# Reading a minibinder interface on excinuclease ABC subunit C

A phenylalanine on an accessible β-strand marks this site, offering its backbone for strand pairing and its ring for packing. It belongs to bacterial excinuclease ABC subunit C, a DNA repair protein; the sequence here may represent a single domain.

Target sequence: MFYVYILLCSDGHLYAGFTEDLRSRLAKHEQGEIRSTKTRLPVKLVFFEGYINKYDALRREKYFKTSKGKTSLRTMLIETLG

Starting 68-residue minibinder: QKKKESPSIRFIIYKDGSLKFRFPSSKFIIEGSKSVILDDGDSQAEINSKILEAAEKIIEKVEKILAQ

Computed backbone of the complex, before any changes:
């Protein structure tokens, strides 16, 4: 299973990532081992998707890193967090 | 090219610790919710771990169903 995950960082920004091992990857974020998030801890897991096809997951991660993807996430998560 | 990109699973984590999950790629959509017990003193890392543990159990059950 190939995962695309979203973290809410302490600065209020969303981080999108890809992994085959969500537990291991999340632990690395929390331990400050990931450069892009180490200065914005704590991180909150707010969303993830799993794909059987790796390329579907990578395409989804790429979308979530775009401005349109971030806007879509904000809309979806606002209703959830509201 | 227009494609319907459906994940095998999707999880949304709510601020009250509940999970909403959906398996939209099956012929029948499997969906539901699960509440995770959070302690007042839990750090965010402890909360993330409890959320992920609950999600992993749901994923394991659904994968067994799909493998039959």
């Amino acid at each position: 299973m190939f995962y695309v995950y979203i973290l809410l960082c302490s600065d209020g920004h969303l981080y999108a990532g890809f992994t085959e091992d969500l537990r291991s990857r999340l632990a690395k974020h929390e331990q400050g081992e990931i450069r892009s998030t180490k200065t914005r801890l704590p991180v909150k897991l707010v969303f993830f998707e799993g794909y059987i096809n790796k390329y579907d997951a990578l395409r989804r991660e790429k979308y979530f890193k775009t401005s349109k993807g971030k806007t879509s996430l904000r809309t979806m998560l606002i209703e959830t967090l509201g | 090219q227009k494609k319907k990109e459906s994940p095998s699973i999707r999880f949304i984590i709510y601020k009250d610790g509940s999970l909403k999950f959906r398996f939209p790629s099956s012929k029948f959509i499997i969906e539901g919710s699960k509440s995770v017990i959070l302690d007042d003193g839990d750090s965010q890392a402890e909360i993330n771990s409890k959320i992920l543990e609950a999600a992993e159990k749901i994923i394991e059950k659904v994968e067994k169903i799909l493998a039959q």

Every structure and outcome below reflects a computational prediction of the interface, and none was measured at the bench.

The phenylalanine is target F48. In the starting design, the binder's first strand pairs with the backbone of target V46, F48 and G50, while its helix lies across target L22, R23, L26, E30 and F48. Each variant is compared with its parent, the best design so far. Mutations are always in the binder, and target residues are always labelled as such.

## 1. S6→K, P24→V, K34→V

With S6→K, P24→V and K34→V introduced, the binder's predicted affinity rises. Loop residue S6 only grazes target Y51, whereas the longer, positively charged lysine forms a salt bridge with target D56. Nearby packing shifts: P7 moves to target I52, S8 to target Y51, and I9 picks up target M1.

Positions 24 and 34, on the second and third strands, make no lasting target contact before or after. The gain cannot be assigned to one mutation, and all three pass into the new parent.

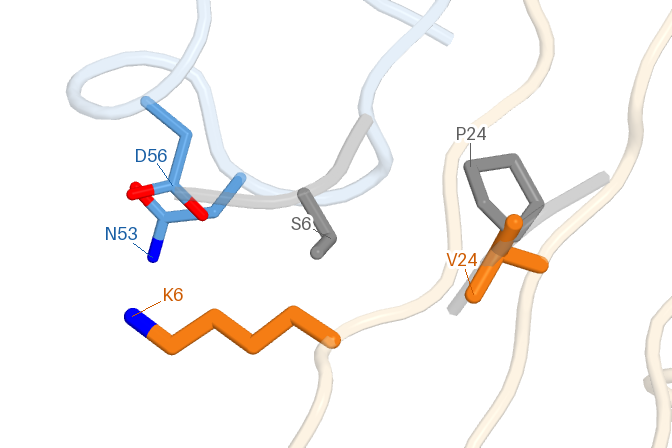
S6→K and P24→V, with the old binder laid onto the new pose, old side chains gray, new ones orange, and target N53 and D56 blue. These views use one predicted model apiece and draw its polar contacts as dashes; only those that persist from model to model count as bonds in the text.

## 2. Y14→K, S49→H, L66→I

The modelled interaction between the target and the Y14→K, S49→H, L66→I variant is essentially unaffected. On the first strand, position 14 trades packing against target E79 for a salt bridge with it. In the helix, H49 loses serine's hydrogen bonds to target R23, and I66 only skims target I52, where leucine packs. Gains and losses may cancel. The parent stays.

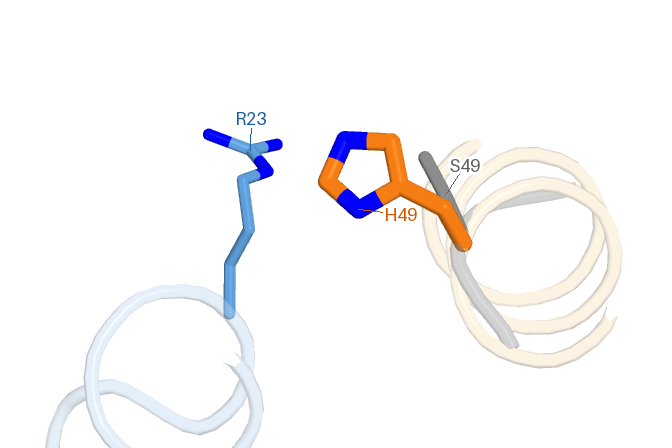
S49→H beside target R23.

## 3. S8→F, R10→Q, K15→R, L52→A

The S8→F, R10→Q, K15→R, L52→A variant's predicted affinity decreases sharply. Neutral Q10 replaces the strand's salt bridge to target E49 with a hydrogen bond and loses target M76. In the helix, the small A52 no longer reaches target L22. F8 still packs against target Y51, and R15 hydrogen-bonds to the backbone of target T80 and L81. Lost charge pairing and lost hydrophobic contact are both plausible causes, and nothing is carried forward.

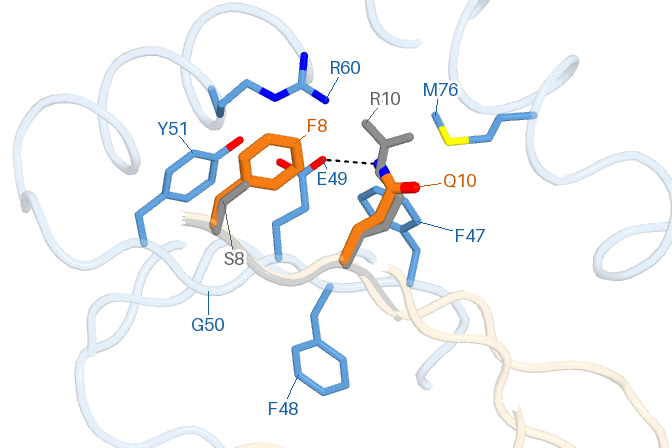
R10→Q and S8→F with target F47, E49, Y51, R60 and M76.

## 4. K15→I, Q44→N, E53→K, E56→D

Swap in K15→I, Q44→N, E53→K and E56→D, and the design is predicted to bind far more weakly. N44, a carbon shorter than glutamine, gives up packing against target P42 and K44 and hydrogen-bonds to the backbone of target V43, a bond that binder N48 loses. I15 largely withdraws from target T80.

Binder D56 preserves the salt bridge to target R23, while K53 puts a positive charge near that arginine but scarcely contacts it. Disturbed anchoring of the helix may contribute. The parent is retained.

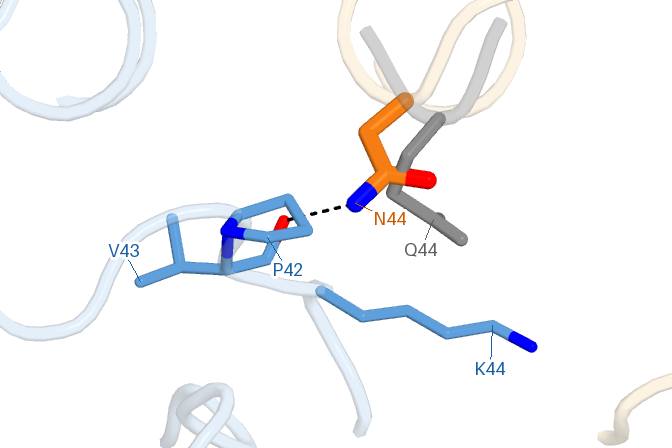
Q44→N beside target P42, V43 and K44.

## 5. I13→L, L52→Y, E63→D

In the prediction, I13→L, L52→Y and E63→D appear to compromise binding severely. L13 maintains strand pairing with target V46 but loses isoleucine's packing against target F47 and F48. Y52 still meets target L22 and R23, yet N48 loses target L26 and S49 loses a hydrogen bond to target R23, suggesting that the larger ring unsettles the helix. Position 63 remains marginal to target M1. The variant is set aside.

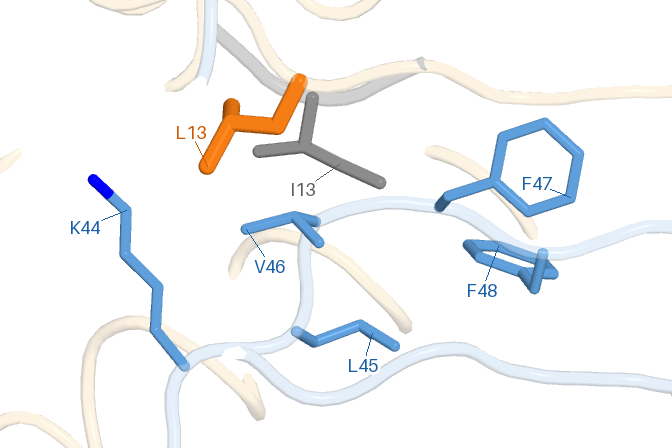
I13→L along target K44 to F48.

## 6. S8→D, I9→T, A45→L, A55→F

With S8→D, I9→T, A45→L and A55→F in place, computed affinity falls steeply. The more polar T9 keeps its backbone pairing with target G50 but loses packing there and against target M1. D8 adds a hydrogen bond to the backbone of target I52, and L45 stays against target E30.

F55 extends beyond target F48 to target Y3 and L22, while binder I59 loses target Y3. A bulky residue may thus gain contacts at a neighbour's expense. The parent is unchanged.

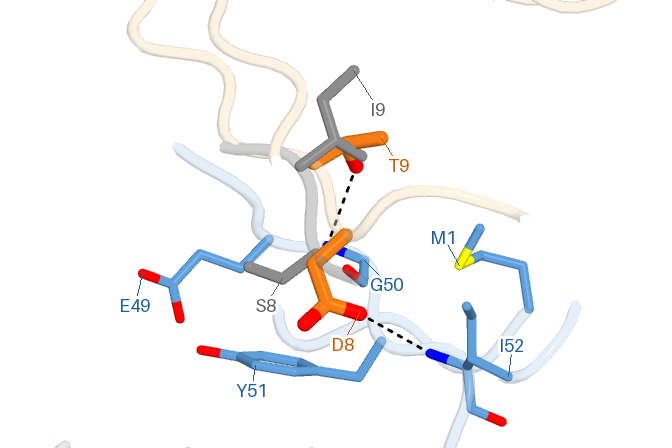
I9→T and S8→D with target M1, G50, Y51 and I52.

## 7. Q44→R, A45→N, N48→L, L52→Q

The predicted interaction with the Q44→R, A45→N, N48→L, L52→Q variant suffers greatly. The binder cannot be placed reliably, so only the old contacts offer clues. In the parent, N48 hydrogen-bonds to target E30 and the backbone of target V43 and L45, which a leucine side chain cannot do. Glutamine at 52 also puts a polar group where leucine meets target L22. Either could matter, as could the changes at 44 and 45, and none is kept.

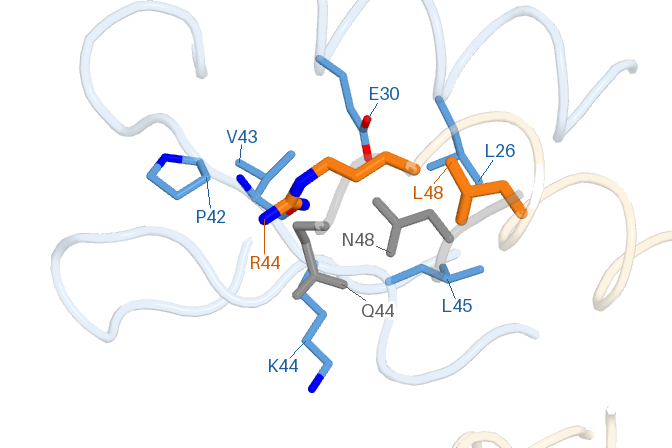
N48→L and Q44→R with target L26, E30 and P42 to L45.

## 8. I13→V, K15→N, S49→T, L66→Q

The I13→V, K15→N, S49→T, L66→Q variant's expected affinity is roughly maintained. V13, β-branched like isoleucine, preserves strand pairing and packs against target L45 and V46, although it loses target F47 and F48. N15 hydrogen-bonds to target K44 and the backbone of target T80.

T49 loses the hydrogen bonds to target R23, but E53 gains a salt bridge there, perhaps compensating. Q66 leaves target I52. The parent stays.

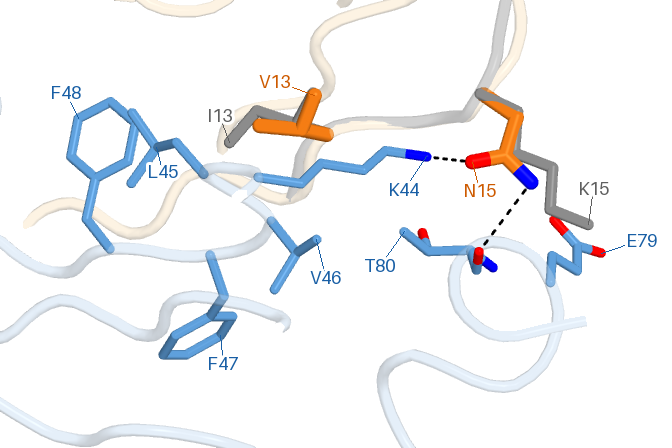
I13→V and K15→N with target K44 to F48, E79 and T80.

## 9. K6→Y, I9→R, L52→Q, E53→T

Introduce K6→Y, I9→R, L52→Q and E53→T, and the result is a much weaker predicted binder. No dependable arrangement of the complex emerges. In the parent, I9 rests against target M1 and G50, and L52 against target L22 and R23. Putting charged or polar groups into these packing positions is a reasonable suspect, though the other mutations cannot be excluded. All are dropped.

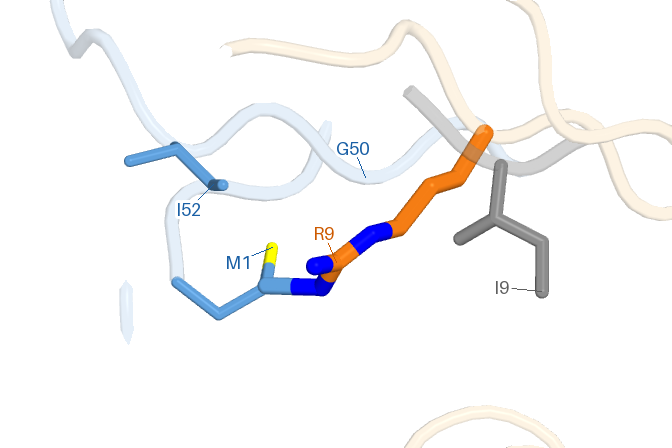
I9→R with target M1, G50 and I52.

## 10. K4→G, Y14→F, L19→F, E53→S

As modelled, K4→G, Y14→F, L19→F and E53→S appear to boost binding. E53 only brushes target R23, whereas the small, polar S53 hydrogen-bonds to it. F14 packs against target E79 just as tyrosine does. Neither loop position 4 nor second-strand position 19 has a steady partner on the target, before or after.

The new hydrogen bond is the most visible explanation, but effects within the binder's own fold remain possible. All four mutations enter the new parent.

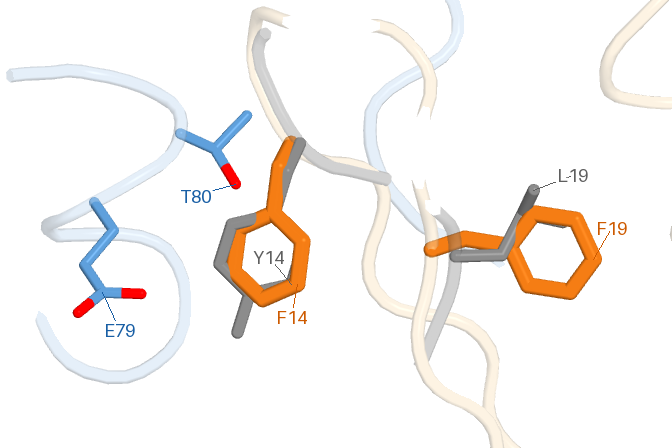
Y14→F and L19→F with target E79 and T80.

## 11. S8→D, I12→V, N48→Q, L66→F

Once S8→D, I12→V, N48→Q and L66→F are introduced, predicted affinity drops sharply. Q48 retains hydrogen bonds to target E30 and the backbone of target L45, but loses the bond to target V43 and the packing against target L26. Its extra carbon may position the amide poorly.

V12 preserves packing against target F47 and L77, and D8 gains contacts with target G50 and I52, while F66 and P7 both lose target I52. The parent is retained.

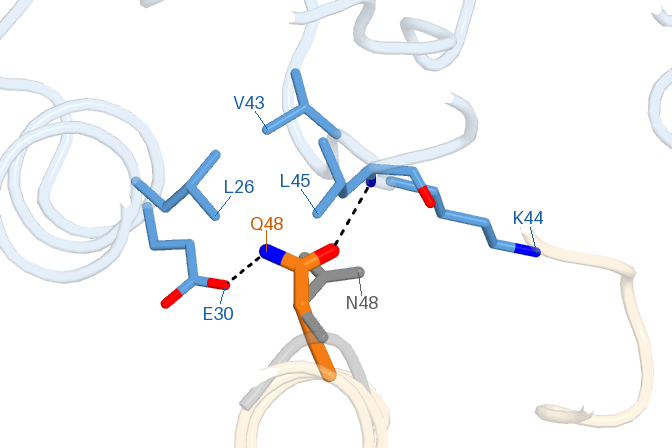
N48→Q among target L26, E30, V43, K44 and L45.

## 12. K6→S, F14→Y, V24→R

The computed interaction with the K6→S, F14→Y, V24→R variant is about the same as the parent's. In this parent, K6 only grazes target N53 and D56, so there is no salt bridge to lose. S6 hydrogen-bonds to target D56, and P7 gains backbone pairing with target I52. Y14 still meets target E79, and R24 has no stable target contact. Neither K6 nor F14 therefore seems indispensable, though the parent stays.

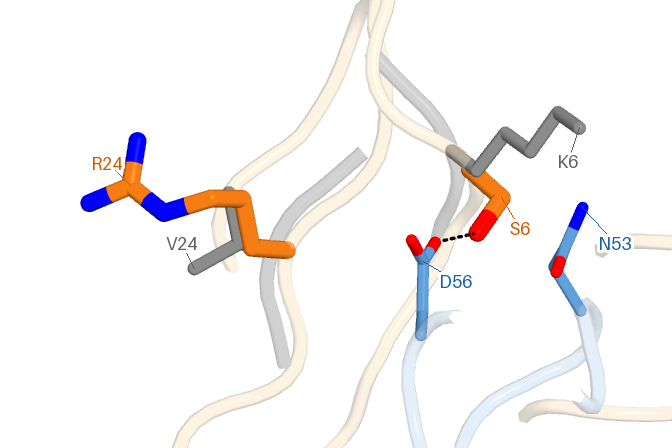
K6→S and V24→R with target N53 and D56.

## 13. K6→F, F14→V, A45→D, N48→V

The K6→F, F14→V, A45→D, N48→V variant's modelled affinity decreases greatly. Valine has no amide, so position 48 loses its hydrogen bonds to target E30, V43 and L45. D45 also brings a negative charge close to target E30, which thus loses a partner and probably faces repulsion. F6 finds no lasting contact, and V14 remains against target E79. Nothing is carried forward.

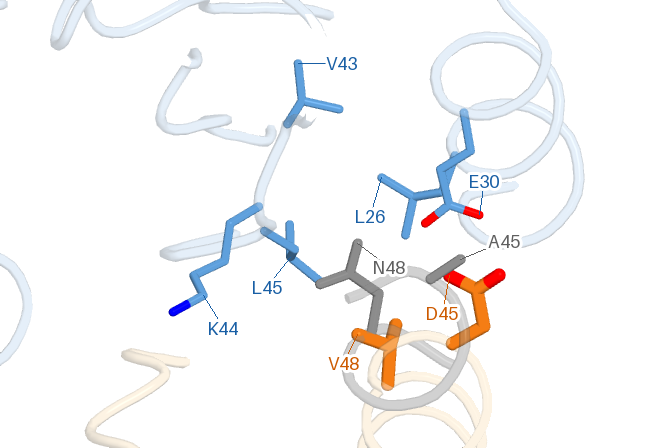
N48→V and A45→D with target L26, E30, V43 and L45.

## 14. K6→I, D39→K, A54→S

Swap in K6→I, D39→K and A54→S, and the design is expected to bind much like its parent. I6 packs against target Y51 and D56, replacing lysine's glancing contacts. Loop position 39 and helix position 54 make no steady target contact in either form, which may explain why even a charge reversal is tolerated. The parent is unchanged.

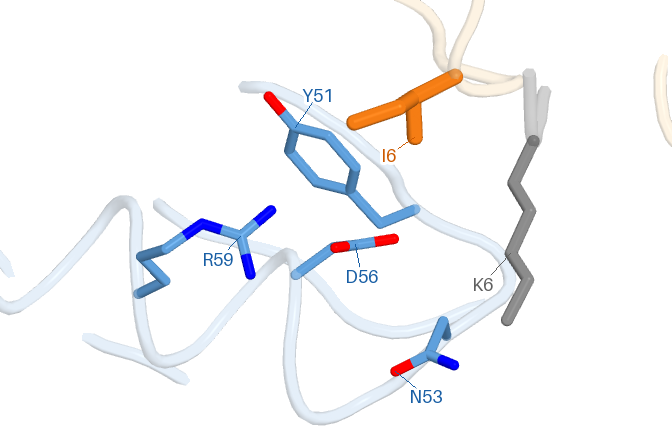
K6→I with target Y51, N53, D56 and R59.

## 15. P7→F, R10→H, Q44→L, A45→F

Computationally, P7→F, R10→H, Q44→L and A45→F appear to impair binding heavily. H10 hydrogen-bonds to target E49 but lacks arginine's salt bridge and its packing against target F47. As with glutamine, any relief from the like charge of target R60 fails to rescue the variant.

F7 adds contact with target M1, and L44 and F45 keep their predecessors' partners. Farther along the helix, I59 loses target F48 and L66 loses target I52, hinting at a wider shift. The parent stays.

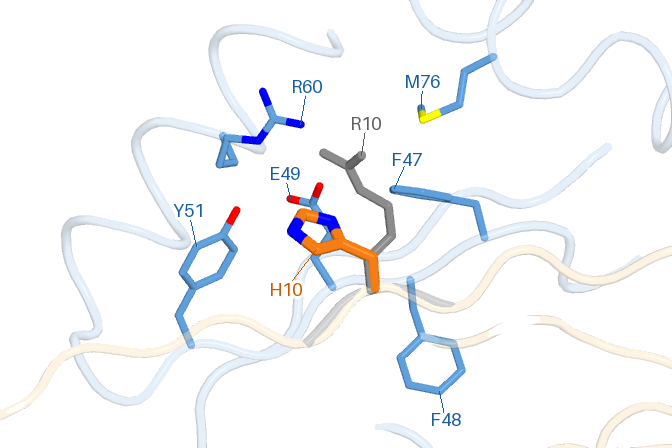
R10→H with target F47, E49, R60 and M76.

## 16. K6→E, F11→Y, I13→F, I59→V

With K6→E, F11→Y, I13→F and I59→V introduced, expected affinity falls a long way. Y11 and F13 retain the parent's strand contacts, and E6 has no steady partner. The shorter V59 loses target F48 and only grazes target Y3, while I9 loses target M1. Thinner hydrophobic packing may contribute, but the contacts do not fully explain so large a drop. The variant is set aside.

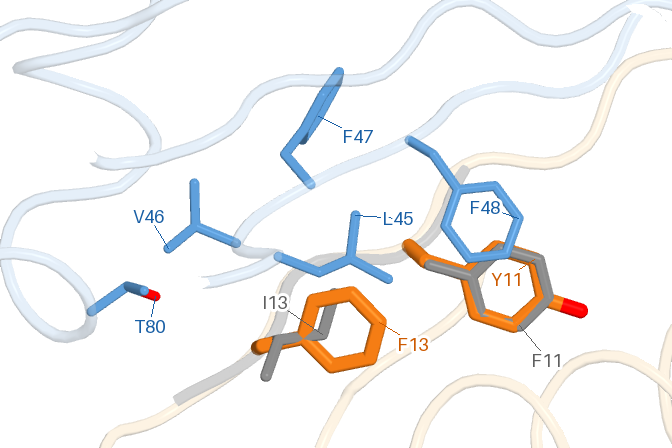
I13→F and F11→Y with target L45 to F48 and T80.

## 17. K15→R, L52→Y, A55→L

The modelled interaction with the K15→R, L52→Y, A55→L variant suffers badly, and its binding geometry is too uncertain to interpret. In the parent, K15 meets target T80 and G82, L52 lies against target L22 and R23, and A55 against target F48. Enlarging neighbouring residues on this helix face could cause crowding, although a cost from R15 is also possible. The parent is retained.

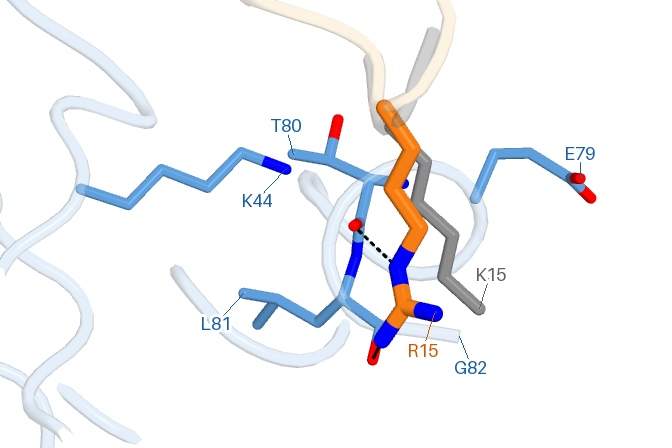
K15→R with target K44 and E79 to G82.

## 18. K15→W, A45→W, E56→W

The K15→W, A45→W, E56→W variant's predicted affinity decreases steeply. Each tryptophan finds a partner: W15 packs against target K44, W45 hydrogen-bonds to target E30, and W56 rests against target Y3. However, target R23 loses both its salt bridge with E56 and its hydrogen bonds with S49. Added aromatic surface seems a poor substitute for those polar contacts, and the parent stays.

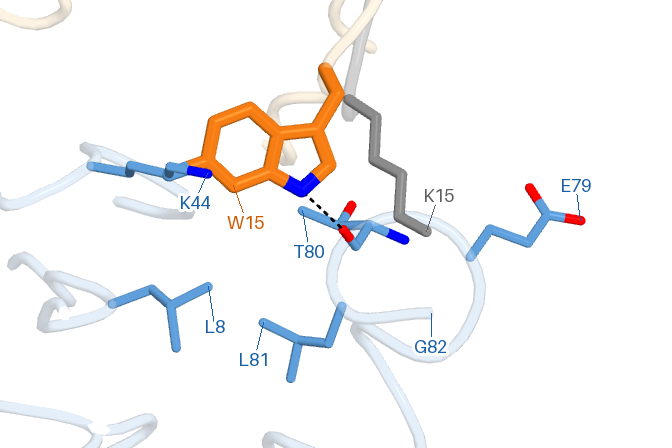
K15→W with target L8, K44 and E79 to G82.

## The resulting design

Variant 10 is the best overall, with a confidently modelled interface and far better predicted binding than the start. It carries K4→G, S6→K, Y14→F, L19→F, P24→V, K34→V and E53→S.

Final sequence: QKKGEKPSIRFIIFKDGSFKFRFVSSKFIIEGSVSVILDDGDSQAEINSKILSAAEKIIEKVEKILAQ

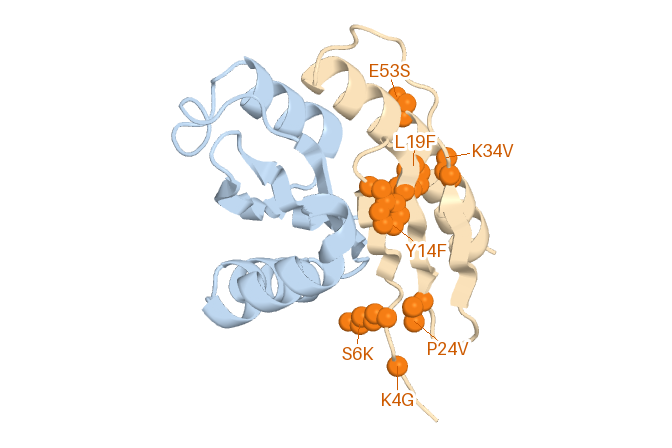
The whole final complex, with the target pale blue, the binder pale orange, and side chains that differ from the start as orange spheres.

## What this target wants from a binder

Because every variant combines mutations, preferences at single positions are inferences. The predictions favor a strand paired with target V46, F48 and G50, bearing hydrophobic side chains at binder positions 9, 11, 12 and 13. At 13, β-branched isoleucine or valine fits the better outcomes. Arginine at 10 supplies both packing and a salt bridge to target E49.

On the helix, they favor glutamine at 44 against target P42 and K44, and asparagine at 48, whose short amide links target E30 with the backbone of target V43 and L45. Alanines at 45 and 55, leucine at 52 and isoleucine at 59 complete the packing face. Target R23 is best served by an acidic residue at 56 and small polar neighbours such as S49 and S53.

There is some latitude at binder positions 6, 14, 15, 49 and 66, and away from the interface at 24, 39 and 54. The predictions disfavor polar or charged residues at 9, replacing R10, N48 or L52, placing an acid beside target E30, and adding bulk at 45, 55 or 56.